# Designing a minibinder for the copper chaperone PCu(A)C

The target is the copper chaperone PCu(A)C from Alphaproteobacteria.

Target sequence: MSIRYLNSNTLHFTAMIALAVIVFGGHAQAAGVTVSNGWIRKLPANLPAAGYFELHNGGDKAVSLTGANSPACGMLMLHQSKDIGGMEHMSDVASVDVAAGKTVTFAPGGYHLMCMHPGPALQIGAKVPVTLNFRGGTKVVADFAVRNAGGK

Starting binder: DINIYEKLDSKIFKEFQQFIDKLQKVKESSKSGESEEETKKKAKELLKEFLEKLKKHFEKFMSSDKKLDEKSYKKIENILENLVKIVFED

The predicted pose of the binder on its target:
């Protein structure tokens, strides 16, 4: 077993080793997708939480993120904030396309995951699994660090 | 119906995230030379502005029989004051 603490992405290697059995064994067409810097902003009073991360497509074909889930959330949804016609607009996002070799960043003011009905596992200082679902049935699981409203 | 609930939650979520992001910018500006008093004033103004937005959202969501009383409004204000403290922690 590889030593997990060698770099900032050591937990990715452990999750990717478990997922690598899944990904390499079943998802040759989706190979090369990397999820990094995953975190969730927890708010008080069980208000919806926000998930952020980077999604890199190191493969040679476009991929399409179509959904997400986590046991830490009653519902985990793709959303985007945009200013359209001078009005703030937040819309459900059916999919997020990532061209070959490109990175899409989920960050405040753009794409984000919305965690509705946060569960008891969503505790500041914890890590929670988030499953990302791709068109074609590929799934990638990454650990997201739960942080307070200030990002710590 | 789930879509309606979803959109109301999404709007509240957006307002909270924007409030936090604005507070972060105020914190960063204080490190660039703003006085402590200017920083406190800006944070207070942001909190007041956001309270009014939340009040409007809750009034839209609730029927007249379930309007927020003064105790509930105080609880919301305390939550927001706690958020300010959290954002300004080192």
């Amino acid at each position: 077993m590889s030593i997990r603490y060698l770099n900032s992405n050591t937990l990715h290697f452990t999750a990717m080793i478990a997922l690598a059995v899944i990904v390499f064994g079943g998802h040759a067409q989706a190979a090369g997708v990397t999820v990094s810097n995953g975190w969730i902003r927890k708010l008080p009073a069980n208000l919806p939480a926000a998930g952020y991360f980077e999604l890199h497509n190191g493969g040679d074909k476009a991929v399409s993120l179509t959904g997400a889930n986590s046991p830490a959330c009653g519902m985990l949804m793709l959303h985007q904030s945009k200013d359209i016609g001078g009005m703030e607009h937040m819309s459900d996002v059916a999919s997020v396309d990532v061209a070959a070799g490109k990175t899409v960043t989920f960050a405040p003011g753009g794409y984000h995951l919305m965690c509705m009905h946060p569960g008891p596992a969503l505790q500041i200082g914890a890590k929670v699994p988030v499953t990302l679902n791709f068109r074609g049935g590929t799934k990638v699981v990454a650990d997201f660090a739960v942080r307070n409203a200030g990002g710590k | 119906d789930i879509n309606i609930y979803e959109k109301l939650d999404s709007k509240i979520f957006k307002e909270f995230q924007q409030f936090i992001d604005k507070l972060q910018k105020v914190k960063e500006s204080s490190k660039s030379g703003e006085s402590e008093e200017e920083t406190k004033k800006k944070a207070k103004e942001l909190l007041k502005e956001f309270l009014e937005k939340l009040k409007k959202h809750f009034e839209k969501f609730m029927s007249s029989d379930k309007k927020l009383d003064e105790k509930s409004y105080k609880k919301i204000e305390n939550i927001l004051e706690n958020l300010v403290k959290i954002v300004f922690e080192d």

All structures and binding outcomes here are predictions from modelled complexes, not measurements.

## 1. What do Glu6Ile and Asp9Met do together?

In a binder loop, Glu6 grazes the target's Met75 and Met116, while Asp9 rests against Met116.

Result: Computed binding goes down, and the starting design remains the current lead. The variant has no reliable pose, so it is unclear why greasier side chains fare poorly beside these methionines.

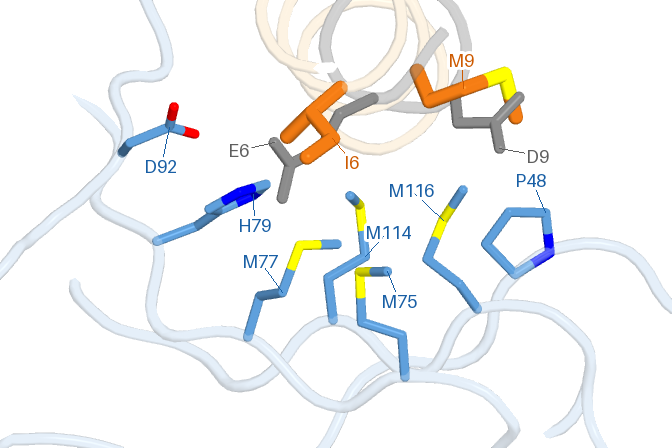
Glu6Ile and Asp9Met near target Met75 and Met116, with old side chains gray, new ones orange and target residues blue. Throughout, dashed lines are the polar contacts of just the one model drawn; the text counts only contacts that most of the models share.

## 2. How do Gln24Arg and Ile86Ala fare?

Binder Gln24, on helix 1, brushes target Ala149 and Gly150. Ile86, on helix 3, packs against target Asn148 and Ala149.

Result: The modelled interaction gets weaker, with no dependable pose. Alanine may give up useful packing, though the arginine could also be responsible.

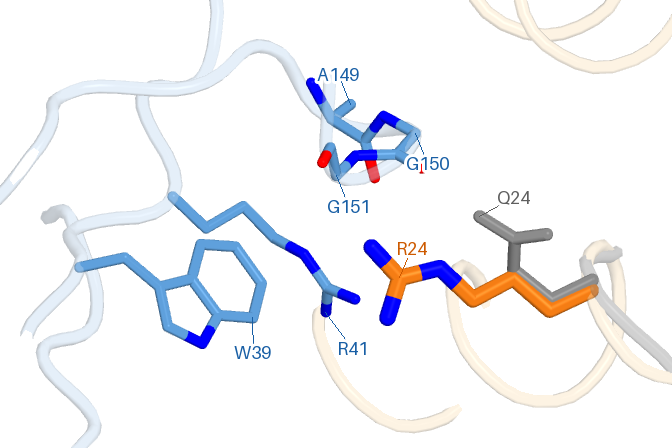
Gln24Arg near target Ala149 and Gly150, overlaid on the earlier pose.

## 3. What happens with Lys14His?

Binder Lys14, on helix 1, lies against the target's Glu88 and Met90.

Result: Computed binding goes up, and this variant becomes the current lead. His14 keeps the Met90 contact and hydrogen-bonds to target Ser81, so a compact polar ring seems to suit the spot. The gain comes even though binder Phe13 leaves Met90 and binder Asp90 loses a backbone hydrogen bond with target Lys152.

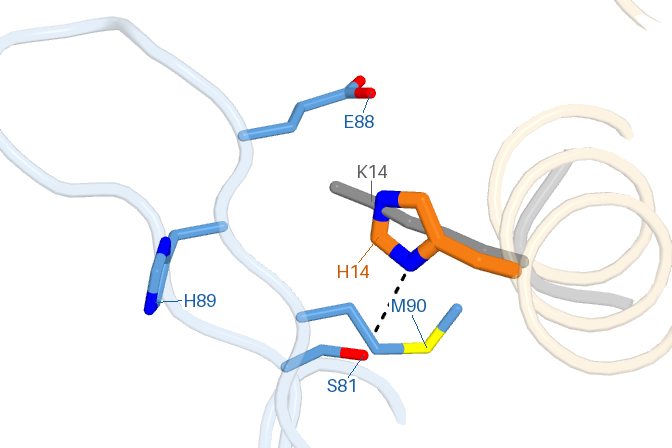
Lys14His beside target Ser81, Glu88 and Met90.

## 4. What follows from Phe16Trp and Gln24Glu?

Binder Phe16 sits on target Leu43 and Leu47. In the current lead, Gln24 hydrogen-bonds to the backbone of target Gly150.

Result: The modelled interaction gets much weaker, and the binder cannot be placed with confidence. Tryptophan may crowd the leucines, or glutamate may forfeit the hydrogen bond because it lacks glutamine's donor group.

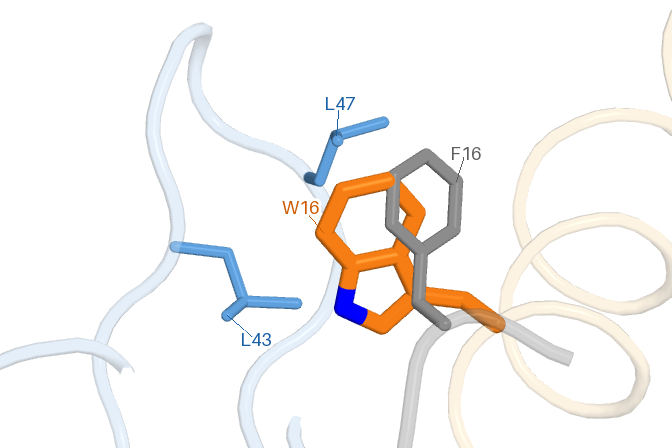
Phe16Trp beside target Leu43 and Leu47.

## 5. What does Asp9Val do?

Binder Asp9 contacts the target's Met116.

Result: Computed binding falls. Val9 packs on target Pro48 instead, and the pose shifts. Binder Glu6 reaches target Met116 and His117, but binder Ile20 and Ile86 lose target Arg41 and Asn148, respectively. The aspartate may help hold the binder in register.

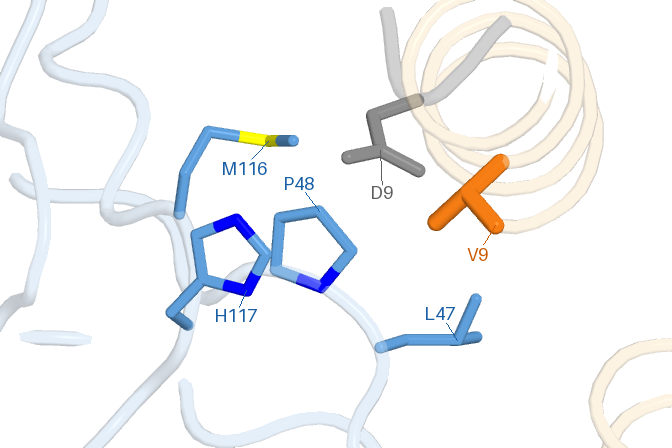
Asp9Val near target Pro48 and Met116.

## 6. What is the effect of Glu6Pro with Ile79Ala?

Binder Glu6 just reaches target Met75. Ile79, on helix 3, lightly touches target Pro44, Ala45 and Leu47.

Result: Computed binding drops sharply, leaving no trustworthy pose. Proline may constrain the binder's loop, or alanine may undermine helix 3 packing, but the pair cannot be separated.

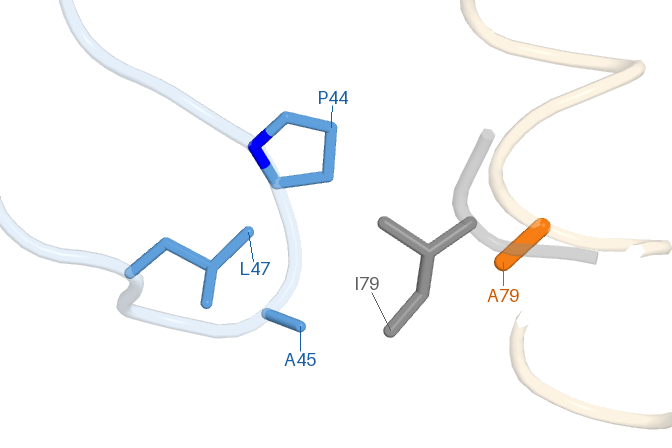
Ile79Ala near target Pro44, Ala45 and Leu47, overlaid on the earlier pose.

## 7. How does Ile79Phe compare?

Binder Ile79 only skims the target loop at Pro44, Ala45 and Leu47.

Result: The modelled interaction is about as strong as before, so the current lead stays. Phe79 packs more fully on the same residues, which suggests that extra contact here is worth little.

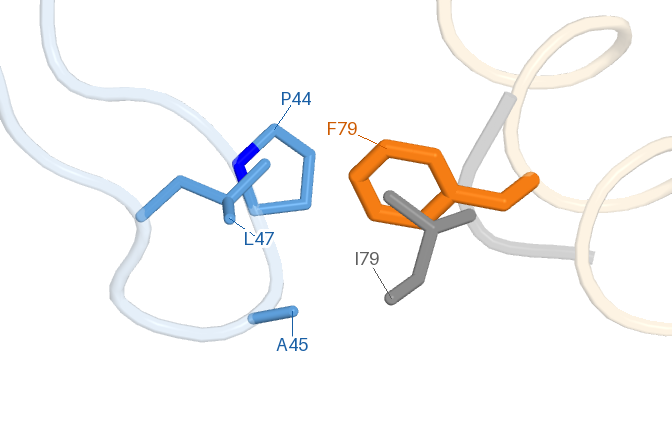
Ile79Phe beside target Pro44, Ala45 and Leu47.

## 8. What do Phe13Trp and Asp21Asn bring?

On helix 1, binder Phe13 nestles among target Pro48, Ala49, Ala50, His112 and Met114. Asp21 forms a salt bridge with target Arg41.

Result: The modelled interaction weakens. Trp13 hydrogen-bonds to the Pro48 backbone but loses both alanines, and neutral Asn21 only grazes Arg41. Binder Gln17 also loses its hydrogen bond to target Tyr52. A poorer ring fit, the missing charge or both could be the cause.

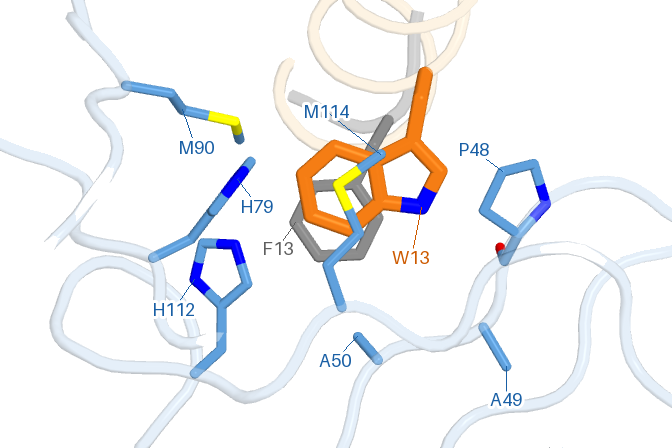
Phe13Trp among target Pro48, Ala49, Ala50, His112 and Met114.

## 9. What about Asp9Lys with Ile79Val?

Binder Asp9 leans on target Met116, while Ile79 sits at the fringe of target Pro44, Ala45 and Leu47.

Result: Down goes computed binding. Lys9 contacts target Pro48, and the shorter Val79 makes no lasting contact. Methionine, valine and lysine at position 9 all appear in weaker variants, hinting that aspartate is preferred, though only valine is tested alone.

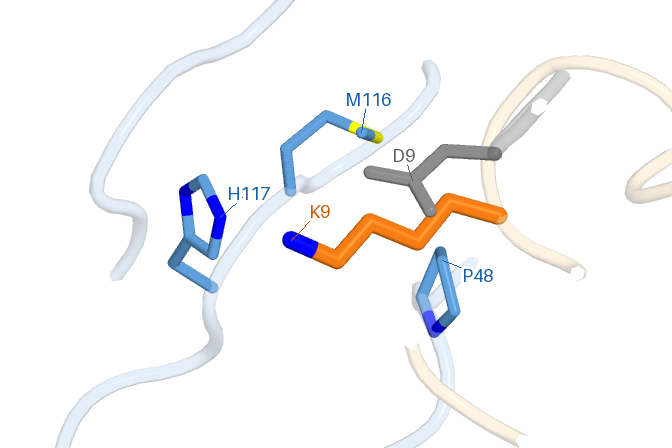
Asp9Lys near target Pro48 and Met116.

## 10. What does Ile79Met do?

Binder Ile79 has only glancing contact with target Pro44, Ala45 and Leu47.

Result: Computed binding holds roughly steady, and the change is not kept. Met79 settles against Pro44. As with phenylalanine, this edge seems to accept a sizeable hydrophobic residue without rewarding it.

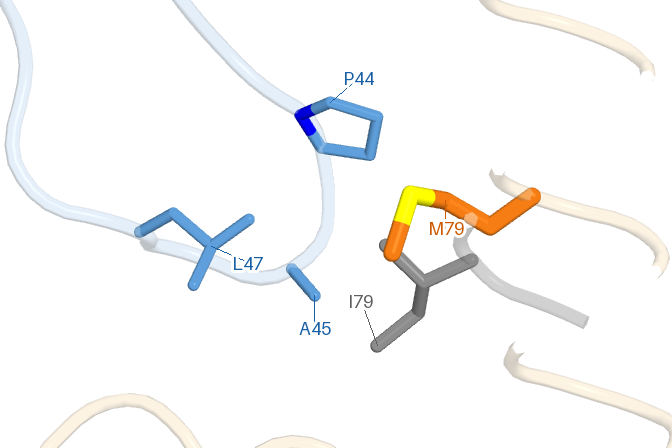
Ile79Met beside target Pro44, Ala45 and Leu47.

## 11. How do Tyr5Ala and Gln17Leu fare?

Binder Tyr5, in a loop, has no stable target contact in the current lead. Gln17, on helix 1, hydrogen-bonds to target Arg41 and Tyr52 and packs on Ala50.

Result: The modelled interaction gets stronger, and both changes are carried forward. Ala5 makes no steady contact either, while Leu17 packs on target Ala50 and His112. Hydrophobic burial may outweigh the lost hydrogen bonds and the salt bridge from binder Asp21 to Arg41, which also disappears. Neither change is tested alone.

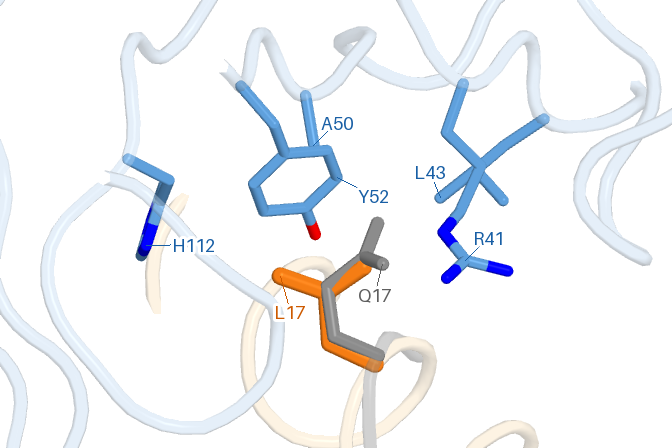
Gln17Leu among target Arg41, Ala50, Tyr52 and His112.

## 12. What happens with Gln18Glu and Val87Glu?

Binder Gln18, on helix 1, has no persistent target contact at this stage. Val87, on helix 3, brushes target Ala149 and Gly150.

Result: Computed binding goes down steeply, and the pose is uncertain. Glu18 might repel target Glu88, a partner of Gln18 in the starting design, or Glu87 might put a charge against a largely nonpolar surface.

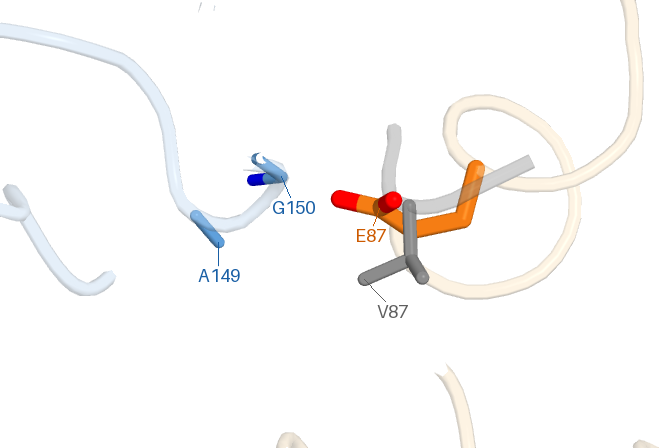
Val87Glu near target Ala149 and Gly150, overlaid on the earlier pose.

## 13. What is the effect of Ser10Leu?

Binder Ser10, early in helix 1, tucks against target Met90 and Met114.

Result: This change makes the modelled interaction weaker. Leu10 keeps Met114 but trades Met90 for target His79, and binder Leu83 replaces Ile86 on target Ala149. The space may suit a small side chain better.

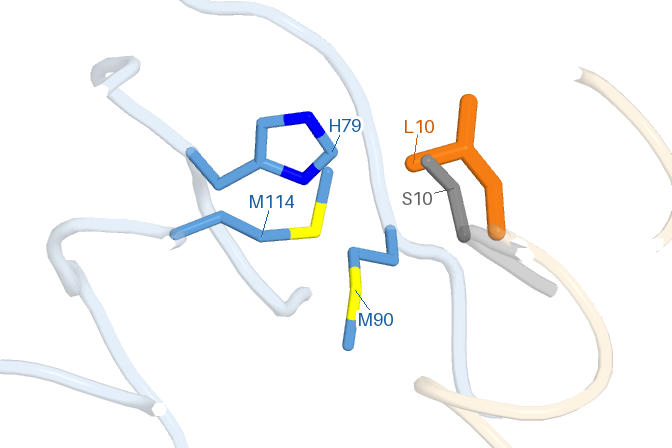
Ser10Leu among target His79, Met90 and Met114.

## 14. What do Phe13Leu and Phe16Gln do together?

Binder Phe13 now touches target Leu43, Pro48, Ala49, Ala50, His112 and Met114. Phe16 rests on target Leu47.

Result: The modelled interaction becomes far weaker. Leu13 loses Leu43, Ala50 and His112, while Gln16 places a polar amide against Leu43 and Leu47. Removing both rings probably leaves this hydrophobic patch poorly filled, though the share of each is unknown.

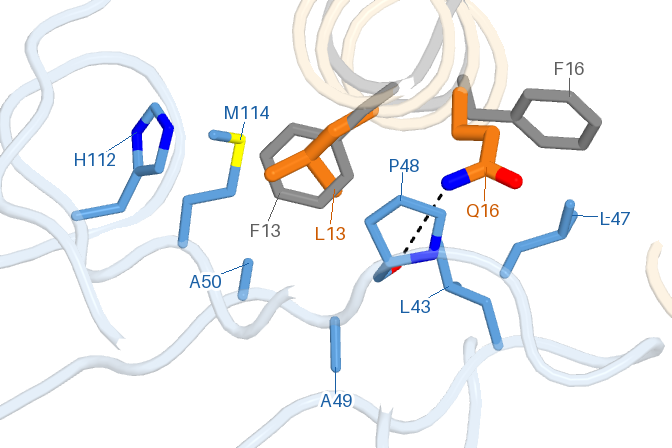
Phe13Leu and Phe16Gln against target Leu43, Leu47, Pro48 and Met114.

## 15. How does Lys25Leu compare?

Binder Lys25, on helix 1, makes no regular contact with the target.

Result: Computed binding declines. Leu25 also stays clear of the target. Elsewhere, binder Asp21 gains a hydrogen bond to the target's Gly109 backbone and binder Ile86 leaves target Ala149, but the contacts offer no clear explanation.

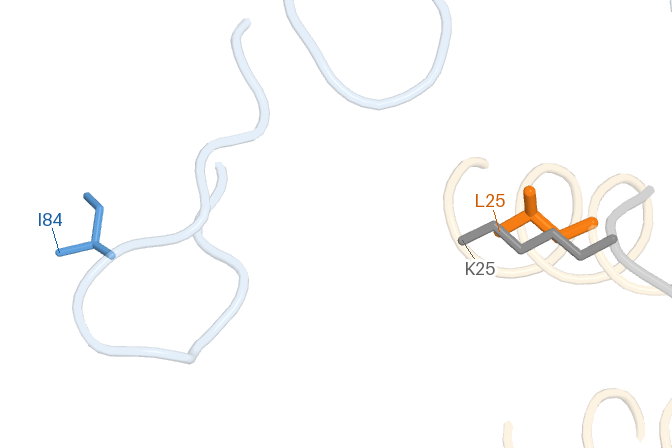
Lys25Leu shown with target Ile84.

## 16. What follows from Phe16Ile and Val87Phe?

Binder Phe16 packs on target Leu47, and Val87 skims target Ala149 and Gly150.

Result: The modelled interaction loses strength. Ile16 hardly reaches target Leu43 and Leu47. Phe87 packs on Ala149 and Gly150, but binder Gln24 loses its hydrogen bond to Gly150. Thinner packing at position 16 or crowding at position 87 could account for this.

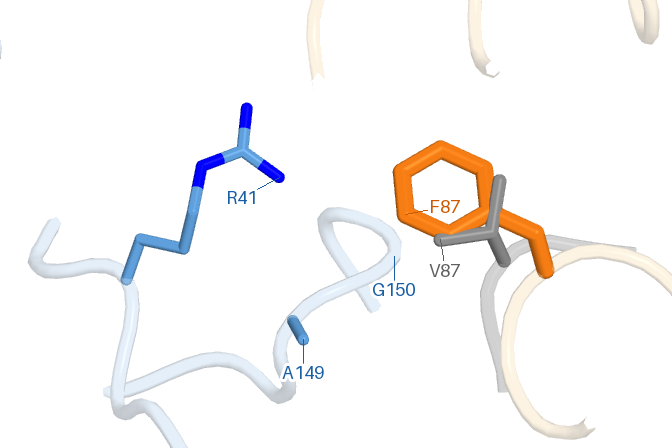
Val87Phe beside target Ala149 and Gly150.

## 17. What do Leu8Val and Asp65Asn bring?

Binder Leu8 and Asp65 both lie in loops, and neither holds a steady target contact.

Result: Computed binding goes up substantially, and this variant becomes the current lead. Val8 packs on target Leu47 and Pro48, while Asn65 stays off the interface. Binder Phe16 and Ile20 gain target Leu43 and the salt bridge from Asp21 to target Arg41 returns, though binder Ile79 leaves target Pro44. Valine may seat helix 1 better, but an indirect effect of Asn65 cannot be excluded.

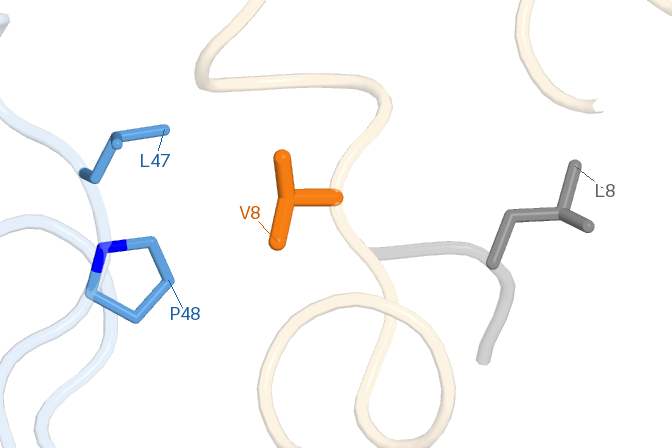
Leu8Val beside target Leu47 and Pro48, with the old binder overlaid on the new pose.

## What this target wants from a binder

The best design overall carries Tyr5Ala, Leu8Val, Lys14His, Gln17Leu and Asp65Asn. Its modelled interaction is far stronger than the starting design's, and its interface is predicted with confidence.

Final binder: DINIAEKVDSKIFHEFLQFIDKLQKVKESSKSGESEEETKKKAKELLKEFLEKLKKHFEKFMSSNKKLDEKSYKKIENILENLVKIVFED

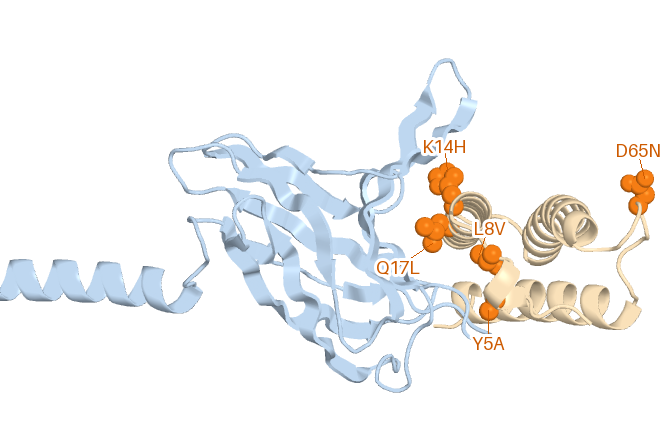
The final complex, with the target pale blue, the binder pale orange and changed side chains as orange spheres.

The predictions favor a hydrophobic center built on binder helix 1. Phe13 covers target Leu43, Pro48, Ala49, Ala50 and Met114, and Phe16 covers Leu43 and Leu47. Aliphatic side chains extend this patch, with binder Val8 on target Leu47 and Pro48, Leu17 on Ala50 and His112, and Ile20 on Arg41, Leu43 and Ala149. On helix 3, binder Leu83 meets target Pro44 and Ile86 meets Asn148 and Ala149, while position 79 tolerates isoleucine, methionine or phenylalanine.

Around the rim, the models favor polar partners. Binder His14, the only gain from a change tested alone, hydrogen-bonds to target Ser81 and Glu88. Binder Gln18 also bonds to Glu88, Asp21 pairs with target Arg41, and Gln24 reaches the target's Gly150 backbone.

Single changes argue for keeping binder Asp9, a small residue at position 10 and Lys25. Paired changes, less conclusively, warn against replacing Phe13 or Phe16, shrinking Ile79 or Ile86, and adding glutamate at positions 18, 24 or 87.